# Mutating a minibinder against Flavobacterium TonB

The target was the energy transducer TonB from Flavobacterium.

Target sequence: MKKTMGIQLCCILLLLTTHLVKAQDETTAPEAPVLELKEVEQPPEFPGGTDRFYDYFNSKFKKPEVPDLIGKVFISFIVEPDGTLTDLSVYRDIGFGVGEQALQIVKESPRWIAGRKEGKRVRVHYILPIGIYIGKHD

Starting minibinder: QEYFLVIFDPSKEQLKLIEKTLEESEDENPEKLLEKVFSKNPKLSKRQRNVLKQFFKHFKSKEKLLKEIRRLIKAQ

Predicted complex (target, then binder):
């Protein structure tokens, strides 16, 4: 009776340790889904809001040597739950190195405020438009 | 000549309302035109007003200002 209980307890412990090892072996578990902006209840945000983003961007952006340029650059990225940005790319460029520079400036952002759905921070795909005007004055 | 950079524009719809305000005004002075734009477009945010203020102050005539507003609309 006691020897049978000891063997049974050993098998249960082995099964438990096998499950824990398998859980640890899945350290490369699939990433959480990335939501589109329309799917979230609270969109991700640059700290201090859009106005602070443009102050930040203007402080770093170096005007290209062109006499005239008007358009929008679009930068695509994921805002992670911890506010870091991943999977950054130039979605739409206007030339003259503007897209590459804008990408680098956005990549160097301080932490963003993550998007939320059902009270939880979620991964959100964001496409950020940046309007550029370089022209002559009177 | 001075070049300048505007990173955040009013929306295309707001730019069109600004264009209409400029077209309907008999004023030629950009500072007076800006005041009229603000009064007729109360939904402009504080940031958008500051961007417009910086933009308008670099023009000396309604004609040039209106031309550049139209270019901004087309570039949207």
């Amino acid at each position: 009776m006691k020897k049978t209980m000891g063997i049974q307890l050993c098998c249960i412990l082995l099964l438990l340790t096998t499950h824990l090892v398998k859980a640890q072996d899945e350290t490369t578990a699939p990433e959480a889904p990335v939501l589109e902006l329309k799917e979230v209840e609270q969109p991700p945000e640059f700290p201090g809001g859009t106005d602070r983003f443009y102050d930040y961007f203007n402080s770093k952006f170096k005007k290209p040597e062109v006499p005239d340029l008007i358009g929008k650059v679009f930068i695509s990225f994921i805002v992670e739950p911890d506010g870091t940005l991943t999977d950054l790319s130039v979605y739409r460029d206007i030339g003259f190195g503007v897209g590459e520079q804008a990408l680098q400036i956005v990549k160097e952002s301080p932490r963003w405020i993550a998007g939320r759905k059902e009270g939880k921070r979620v991964r959100v795909h964001y496409i950020l438009p940046i309007g550029i005007y370089i022209g002559k004055h009177d | 000549q001075e070049y300048f950079l505007v990173i955040f524009d009013p929306s295309k719809e707001q730019l069109k309302l600004i264009e209409k305000t400029l077209e309907e005004s008999e004023d030629e002075n950009p500072e007076k035109l800006l005041e009229k734009v603000f009064s007729k477009n109360p939904k402009l945010s504080k940031r958008q007003r500051n961007v417009l203020k910086q933009f308008f102050k670099h023009f000396k005539s309604k004609e040039k200002l209106l031309k550049e507003i139209r270019r901004l609309i087309k570039a949207q």

All structures and outcomes here were predicted by computer, not measured.

## Trial 1: E2G

According to the prediction, E2G made the binder better at holding the target, and the variant became the baseline, the design to beat. Glycine gave up glutamate's side-chain contact with target His137 but kept the backbone hydrogen bond. Its flexibility may have let the adjoining strand settle, since binder Phe8 gained a backbone bond to target Gly131.

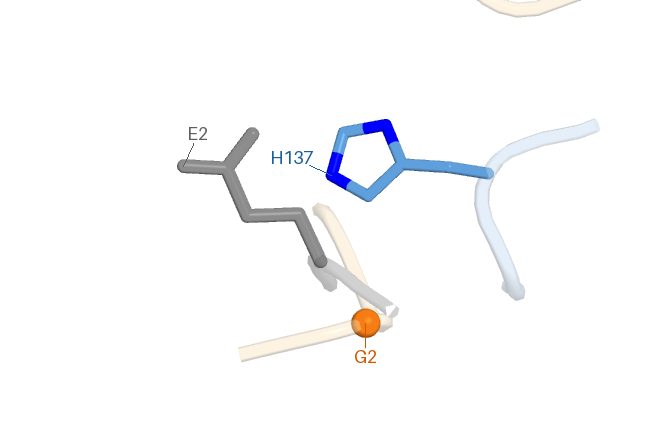
E2G beside target His137, with the old side chain gray, the new one orange and target residues blue. Dashes in these pictures mark polar contacts in a single prediction; a bond that most other predictions lack is treated as absent in the text.

## Trial 2: F8W and D9N

After F8W and D9N, the binder was predicted to bind tighter, and both were kept. Trp8, on the binder's strand, met target Gly131 as phenylalanine had. In the following loop, Asn9 stayed against target Tyr54 and added a hydrogen bond to target Asp51. Removing a negative charge near that aspartate plausibly helped, though neither mutation was tried alone.

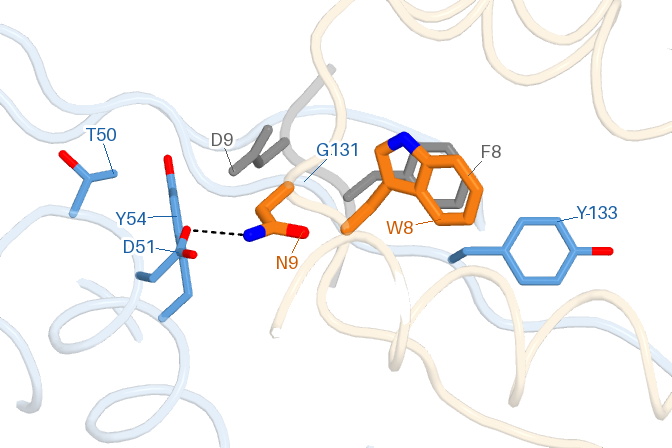
F8W and D9N with target Thr50, Asp51, Tyr54, Gly131 and Tyr133.

## Trial 3: H58N

Carrying H58N, the modelled complex appeared less stable than the baseline. Asparagine, in the binder's third helix, preserved the hydrogen bonds to target His137 and Asp138 but no longer lay against His137. The histidine ring apparently offered useful surface as well, and it stayed.

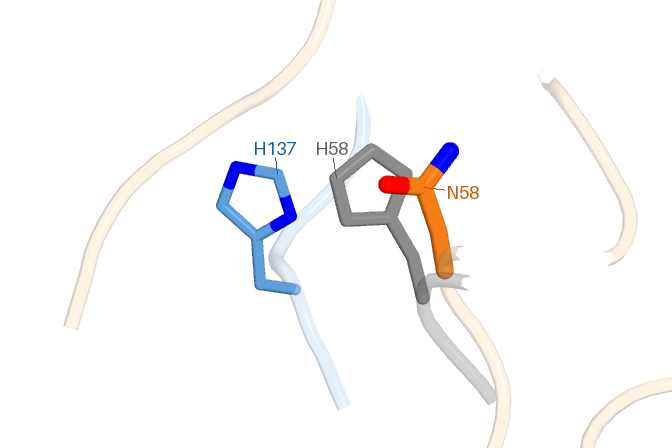
H58N beside target His137.

## Trial 4: F4Y, L5Q, S45D and A75I

Relative to the baseline, the variant with F4Y, L5Q, S45D and A75I was expected to bind far worse, and it was dropped. No reliable binding arrangement emerged, so only the old contacts offered clues. Glutamine replaced a strand leucine that had nestled against target Phe61 and Ile134, while aspartate replaced a serine hydrogen-bonded to the negatively charged target Asp51. Either could have hurt, as could the other mutations.

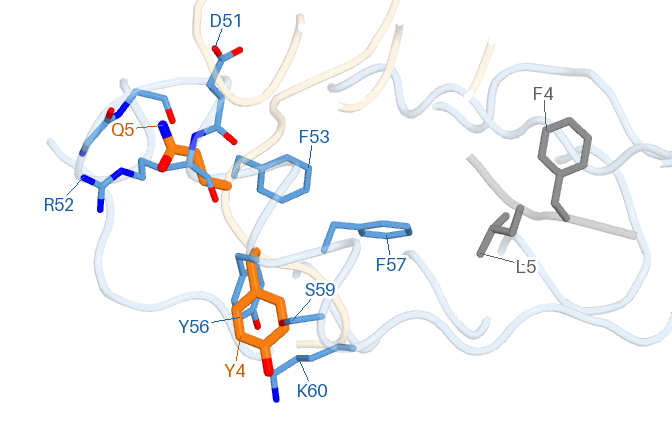
F4Y and L5Q laid onto the earlier design's pose, with target residues including Asp51, Arg52, Phe53, Tyr56 and Phe57.

## Trial 5: K46G, R47F, L72M and A75V

Where K46G, R47F, L72M and A75V were made, predicted affinity climbed, giving a new baseline. In the binder's third helix, Phe47 lost arginine's salt bridge to target Asp55, but still covered target Tyr54 and formed a backbone bond to target Asp51. Gly46, like the lysine, only grazed the target.

In the fourth helix, Met72 stayed on target Tyr133, and Val75 extended from target Ile70 to Gly71. Better nonpolar fit may explain the gain, but no single mutation could be credited.

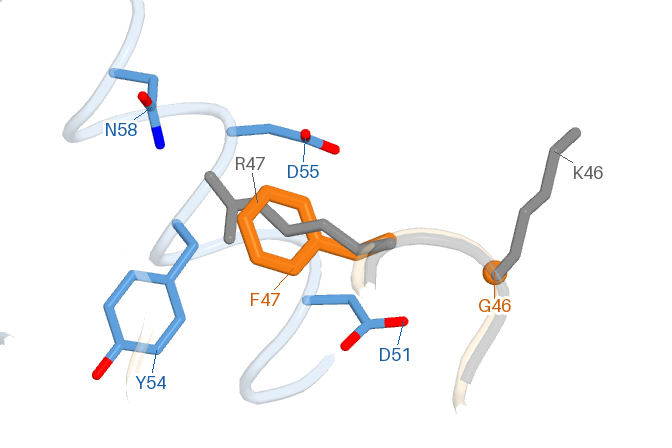
R47F and K46G with target Asp51, Tyr54, Asp55 and Asn58.

## Trial 6: K16E

According to the prediction, K16E made the binder no better or worse at holding the target. Neither side chain at this first-helix position touched the target consistently, which probably explains why reversing the charge mattered little. Lys16 remained.

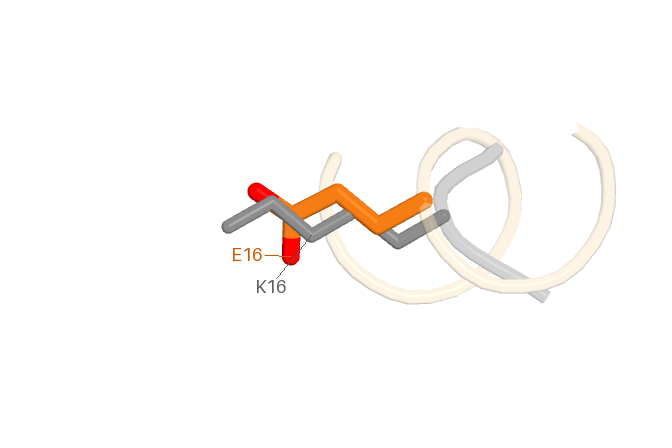
K16E, with no target residue close enough to draw.

## Trial 7: F59H

After F59H, the binder was predicted to bind more loosely, and the baseline stood. The loop phenylalanine had rested against target His137, whereas histidine only brushed target Lys136 and Asp138. In this setting, the more polar ring seemed to surrender a contact without finding a hydrogen-bond partner.

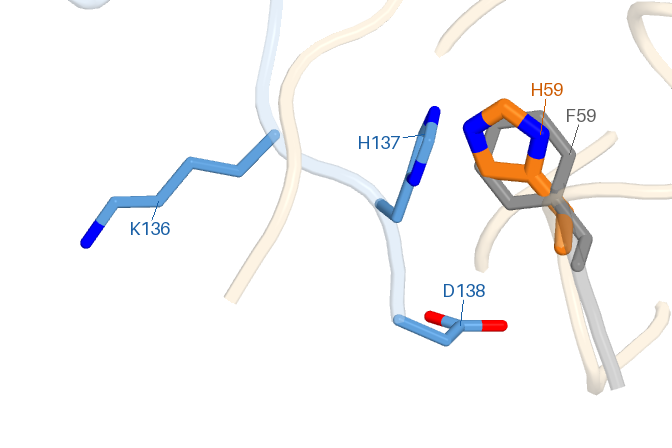
F59H with target Lys136, His137 and Asp138.

## Trial 8: G46F, K60R, K64T and R71L

Carrying G46F, K60R, K64T and R71L, the modelled complex appeared much less stable than the baseline, so none was kept. Leu71, in the binder's fourth helix, still met target Ile70 but could not reproduce arginine's salt bridge to target Asp68. That was the clearest loss, though not a proven cause. Binder Phe46 and Arg60 behaved like their predecessors, and Thr64 even gained a hydrogen bond to target Asp138.

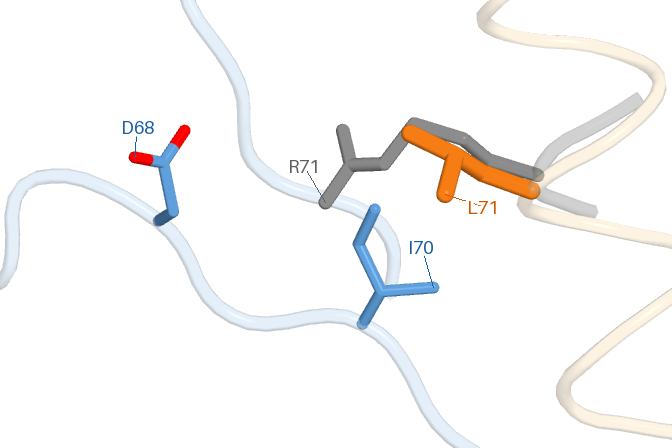
R71L with target Asp68 and Ile70.

## Trial 9: Q54I

Relative to the baseline, the Q54I variant was predicted to bind worse and was set aside. Neither residue at this third-helix position made lasting contact with the target. The effect may have been indirect: binder Val6 and Trp8 lost side-chain contact with target Tyr133, although other contacts appeared.

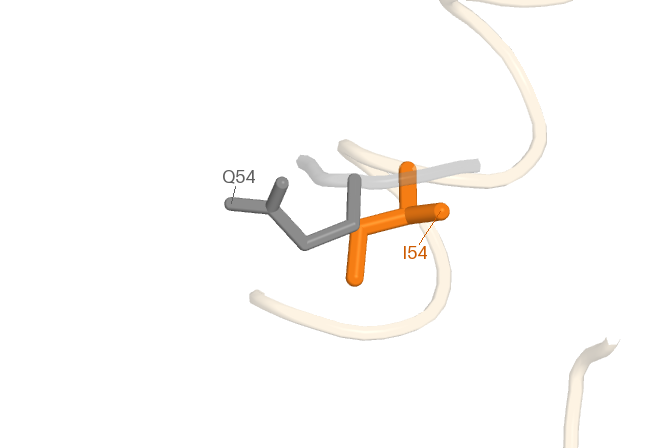
Q54I, with no target residue near enough to show.

## Trial 10: G2N, F4L and W8E

Where G2N, F4L and W8E were made, predicted affinity fell sharply, and the baseline was unchanged. The variant could not be placed on the target with confidence. Binder Phe4 had spanned target Tyr133 through His137, and Trp8 had leaned on the same tyrosine. Removing both rings may have stripped too much surface from the strand, though G2N could also have contributed.

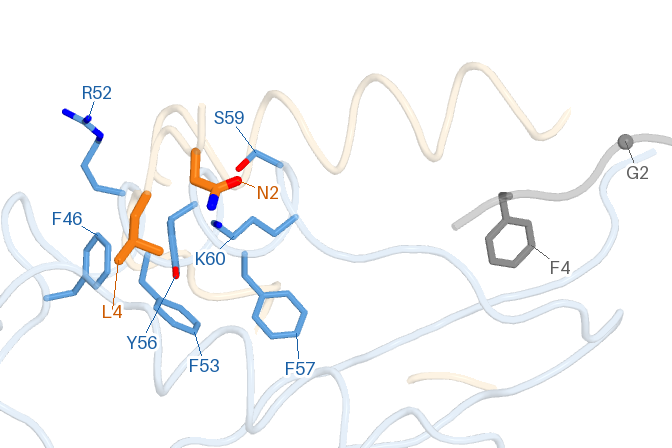
F4L and G2N laid onto the earlier design's pose, with target residues including Phe46, Arg52, Phe53, Tyr56 and Phe57.

## Trial 11: F4L and F59L

According to the prediction, F4L and F59L made the binder much worse at holding the target, and both were discarded. Leu4 kept the backbone bond to target Gly135, but its side chain reached only target Tyr133. Leu59 also lost contact with target His137. Leucine is nonpolar too, but apparently lacked the breadth of the rings it replaced.

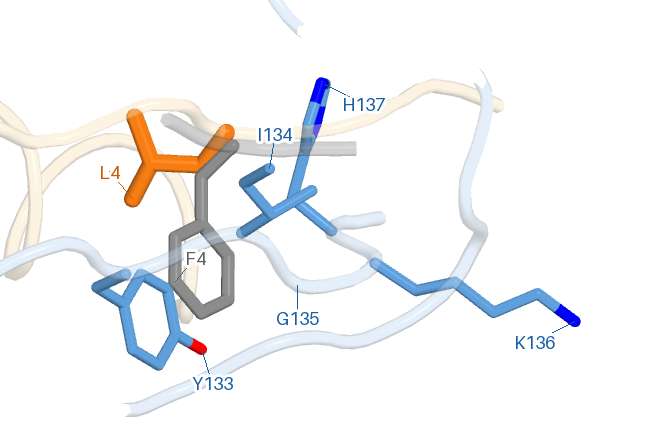
F4L with the target stretch from Tyr133 to His137.

## Trial 12: S11T, N50K and F59H

After S11T, N50K and F59H, the binder was expected to bind far more loosely, and the variant was dropped. Binder Thr11 stayed clear of the target, Lys50 gained a salt bridge to target Asp55, and His59 traded contact with target His137 for a hydrogen bond to target Tyr133. These contacts did not explain so large a decline.

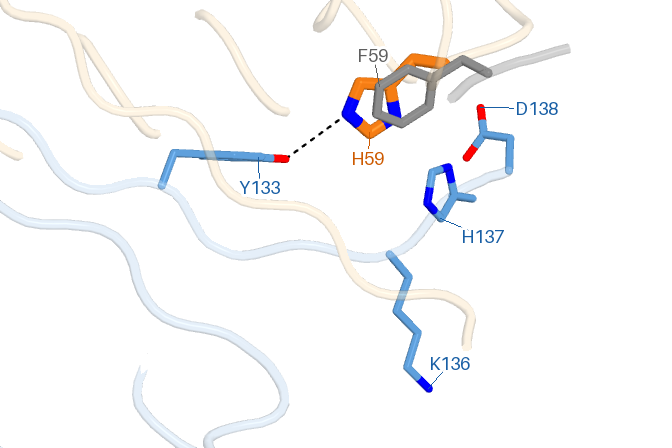
F59H with target Tyr133, Lys136, His137 and Asp138.

## Trial 13: I7Y and H58R

Carrying I7Y and H58R, the modelled complex appeared far less stable than the baseline, which was retained. Binder Ile7 had fitted against target Phe57, Asn58 and Phe61; the larger tyrosine instead met target Phe53, Tyr54 and Ile130. The backbone bond to target Gly135 passed from binder Phe4 to Tyr3, suggesting the strand had slipped. Binder Arg58 also lost histidine's close fit with target His137, so the blame may have been shared.

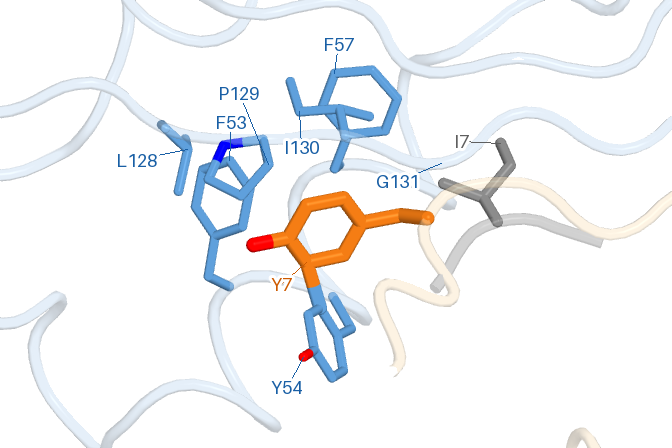
I7Y with target residues including Phe53, Tyr54, Phe57, Ile130 and Gly131.

## Trial 14: N9L, K64T, M72F and V75I

Relative to the baseline, the variant with N9L, K64T, M72F and V75I was predicted to bind much worse and was not kept. Binder Leu9 left target Tyr54 for Gly71, Lys72 and Gly131. Binder Phe72 added contact with target Ile70, Ile75 lost target Gly71, and Thr64 bonded to target Asp138. The whole binder shifted, losing backbone bonds to target Gly135 and His137, perhaps because bulkier side chains crowded the interface.

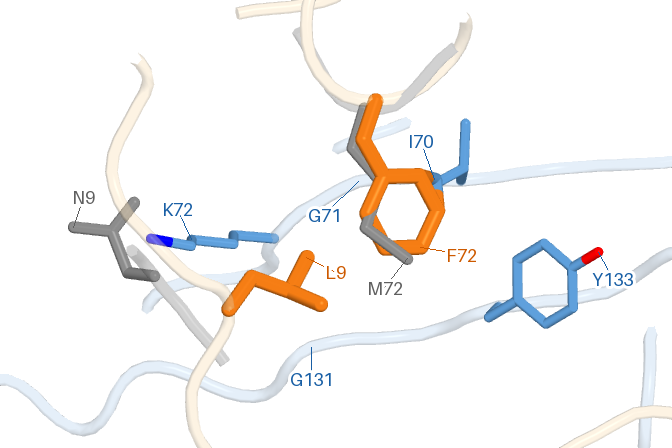
N9L and M72F, with the old binder laid onto the new pose, beside target Ile70, Gly71, Lys72, Gly131 and Tyr133.

## Trial 15: P10F, V51Q and F59H

Where P10F, V51Q and F59H were made, predicted affinity rose, and all were carried forward. This time binder His59 hydrogen-bonded to both Tyr133 and Asp138 of the target. Binder Phe10 had no steady contact and Gln51 only skimmed target Asn58, while Trp8 moved from target Tyr133 to Lys72, Gly131 and Ile132. Since F59H alone had fared worse, its companions may have adjusted the binder so that histidine could find its partners.

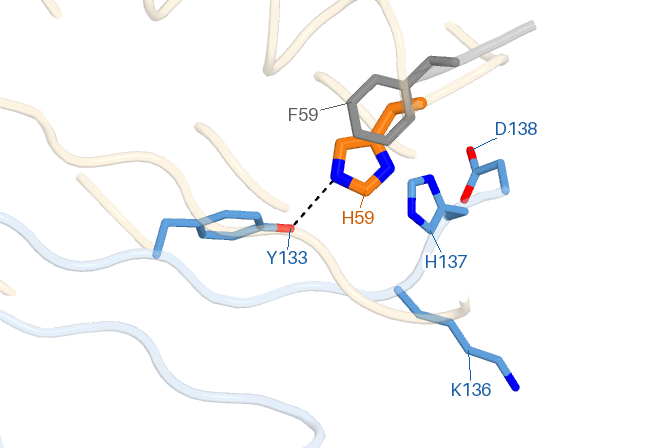
F59H among target Tyr133, Lys136, His137 and Asp138.

## Trial 16: F4L

According to the prediction, F4L alone made the binder worse at holding the target, so Phe4 stayed. Leucine again kept the backbone bond and the contact with target Tyr133, but no longer covered target Gly135, Lys136 and His137. Made in isolation, the mutation supported the idea that the ring's reach mattered.

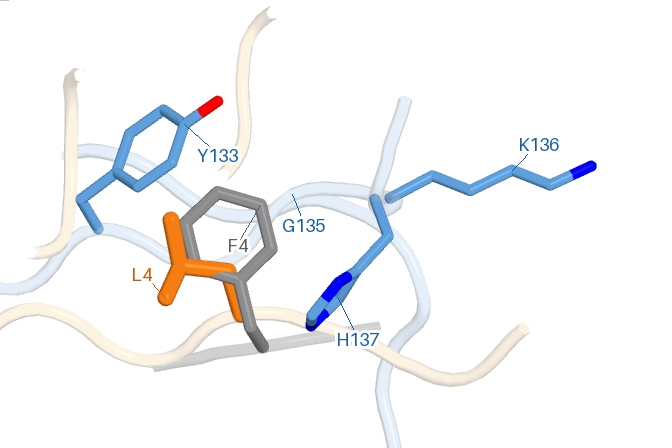
F4L with target Tyr133, Gly135, Lys136 and His137.

## What this target wants from a binder

The best design came from trial 15 and was predicted to bind far better than the start. It carried E2G, F8W, D9N, P10F, K46G, R47F, V51Q, F59H, L72M and A75V.

Final sequence: QGYFLVIWNFSKEQLKLIEKTLEESEDENPEKLLEKVFSKNPKLSGFQRNQLKQFFKHHKSKEKLLKEIRRMIKVQ

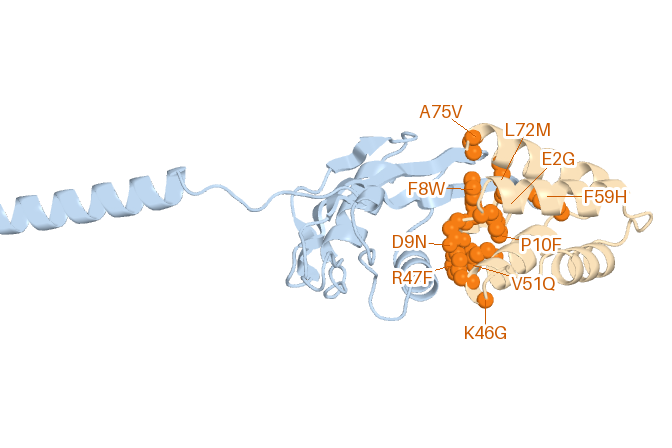
The final complex, with the target pale blue, the binder pale orange and side chains that differ from the start as orange spheres.

The predictions favored a binder strand and adjoining loop paired through backbone bonds with target Gly131, Tyr133, Gly135 and His137. On the binder, single mutations supported glycine at position 2, phenylalanine at 4 and histidine at 58, the last two laying rings against target His137.

Combined mutations gave softer evidence. They favored nonpolar binder Leu5 and Ile7 near target Phe61, aromatic Trp8 on the strand, and neutral Asn9 and Ser45 near target Asp51. The best design also set Phe47 against target Tyr54, kept positive Arg71 opposite target Asp68, and placed moderately sized Met72 and Val75 against target Ile70. Binder His59 was favored only alongside P10F and V51Q.

The predictions argued against leucine at binder position 4, isoleucine at 54 and, less certainly, extra bulk at 7 or losing the charge at 71. They also gave no reason to trade a well-fitted strand or ring for a new hydrogen bond or salt bridge, since several variants gained one and were still expected to bind far worse.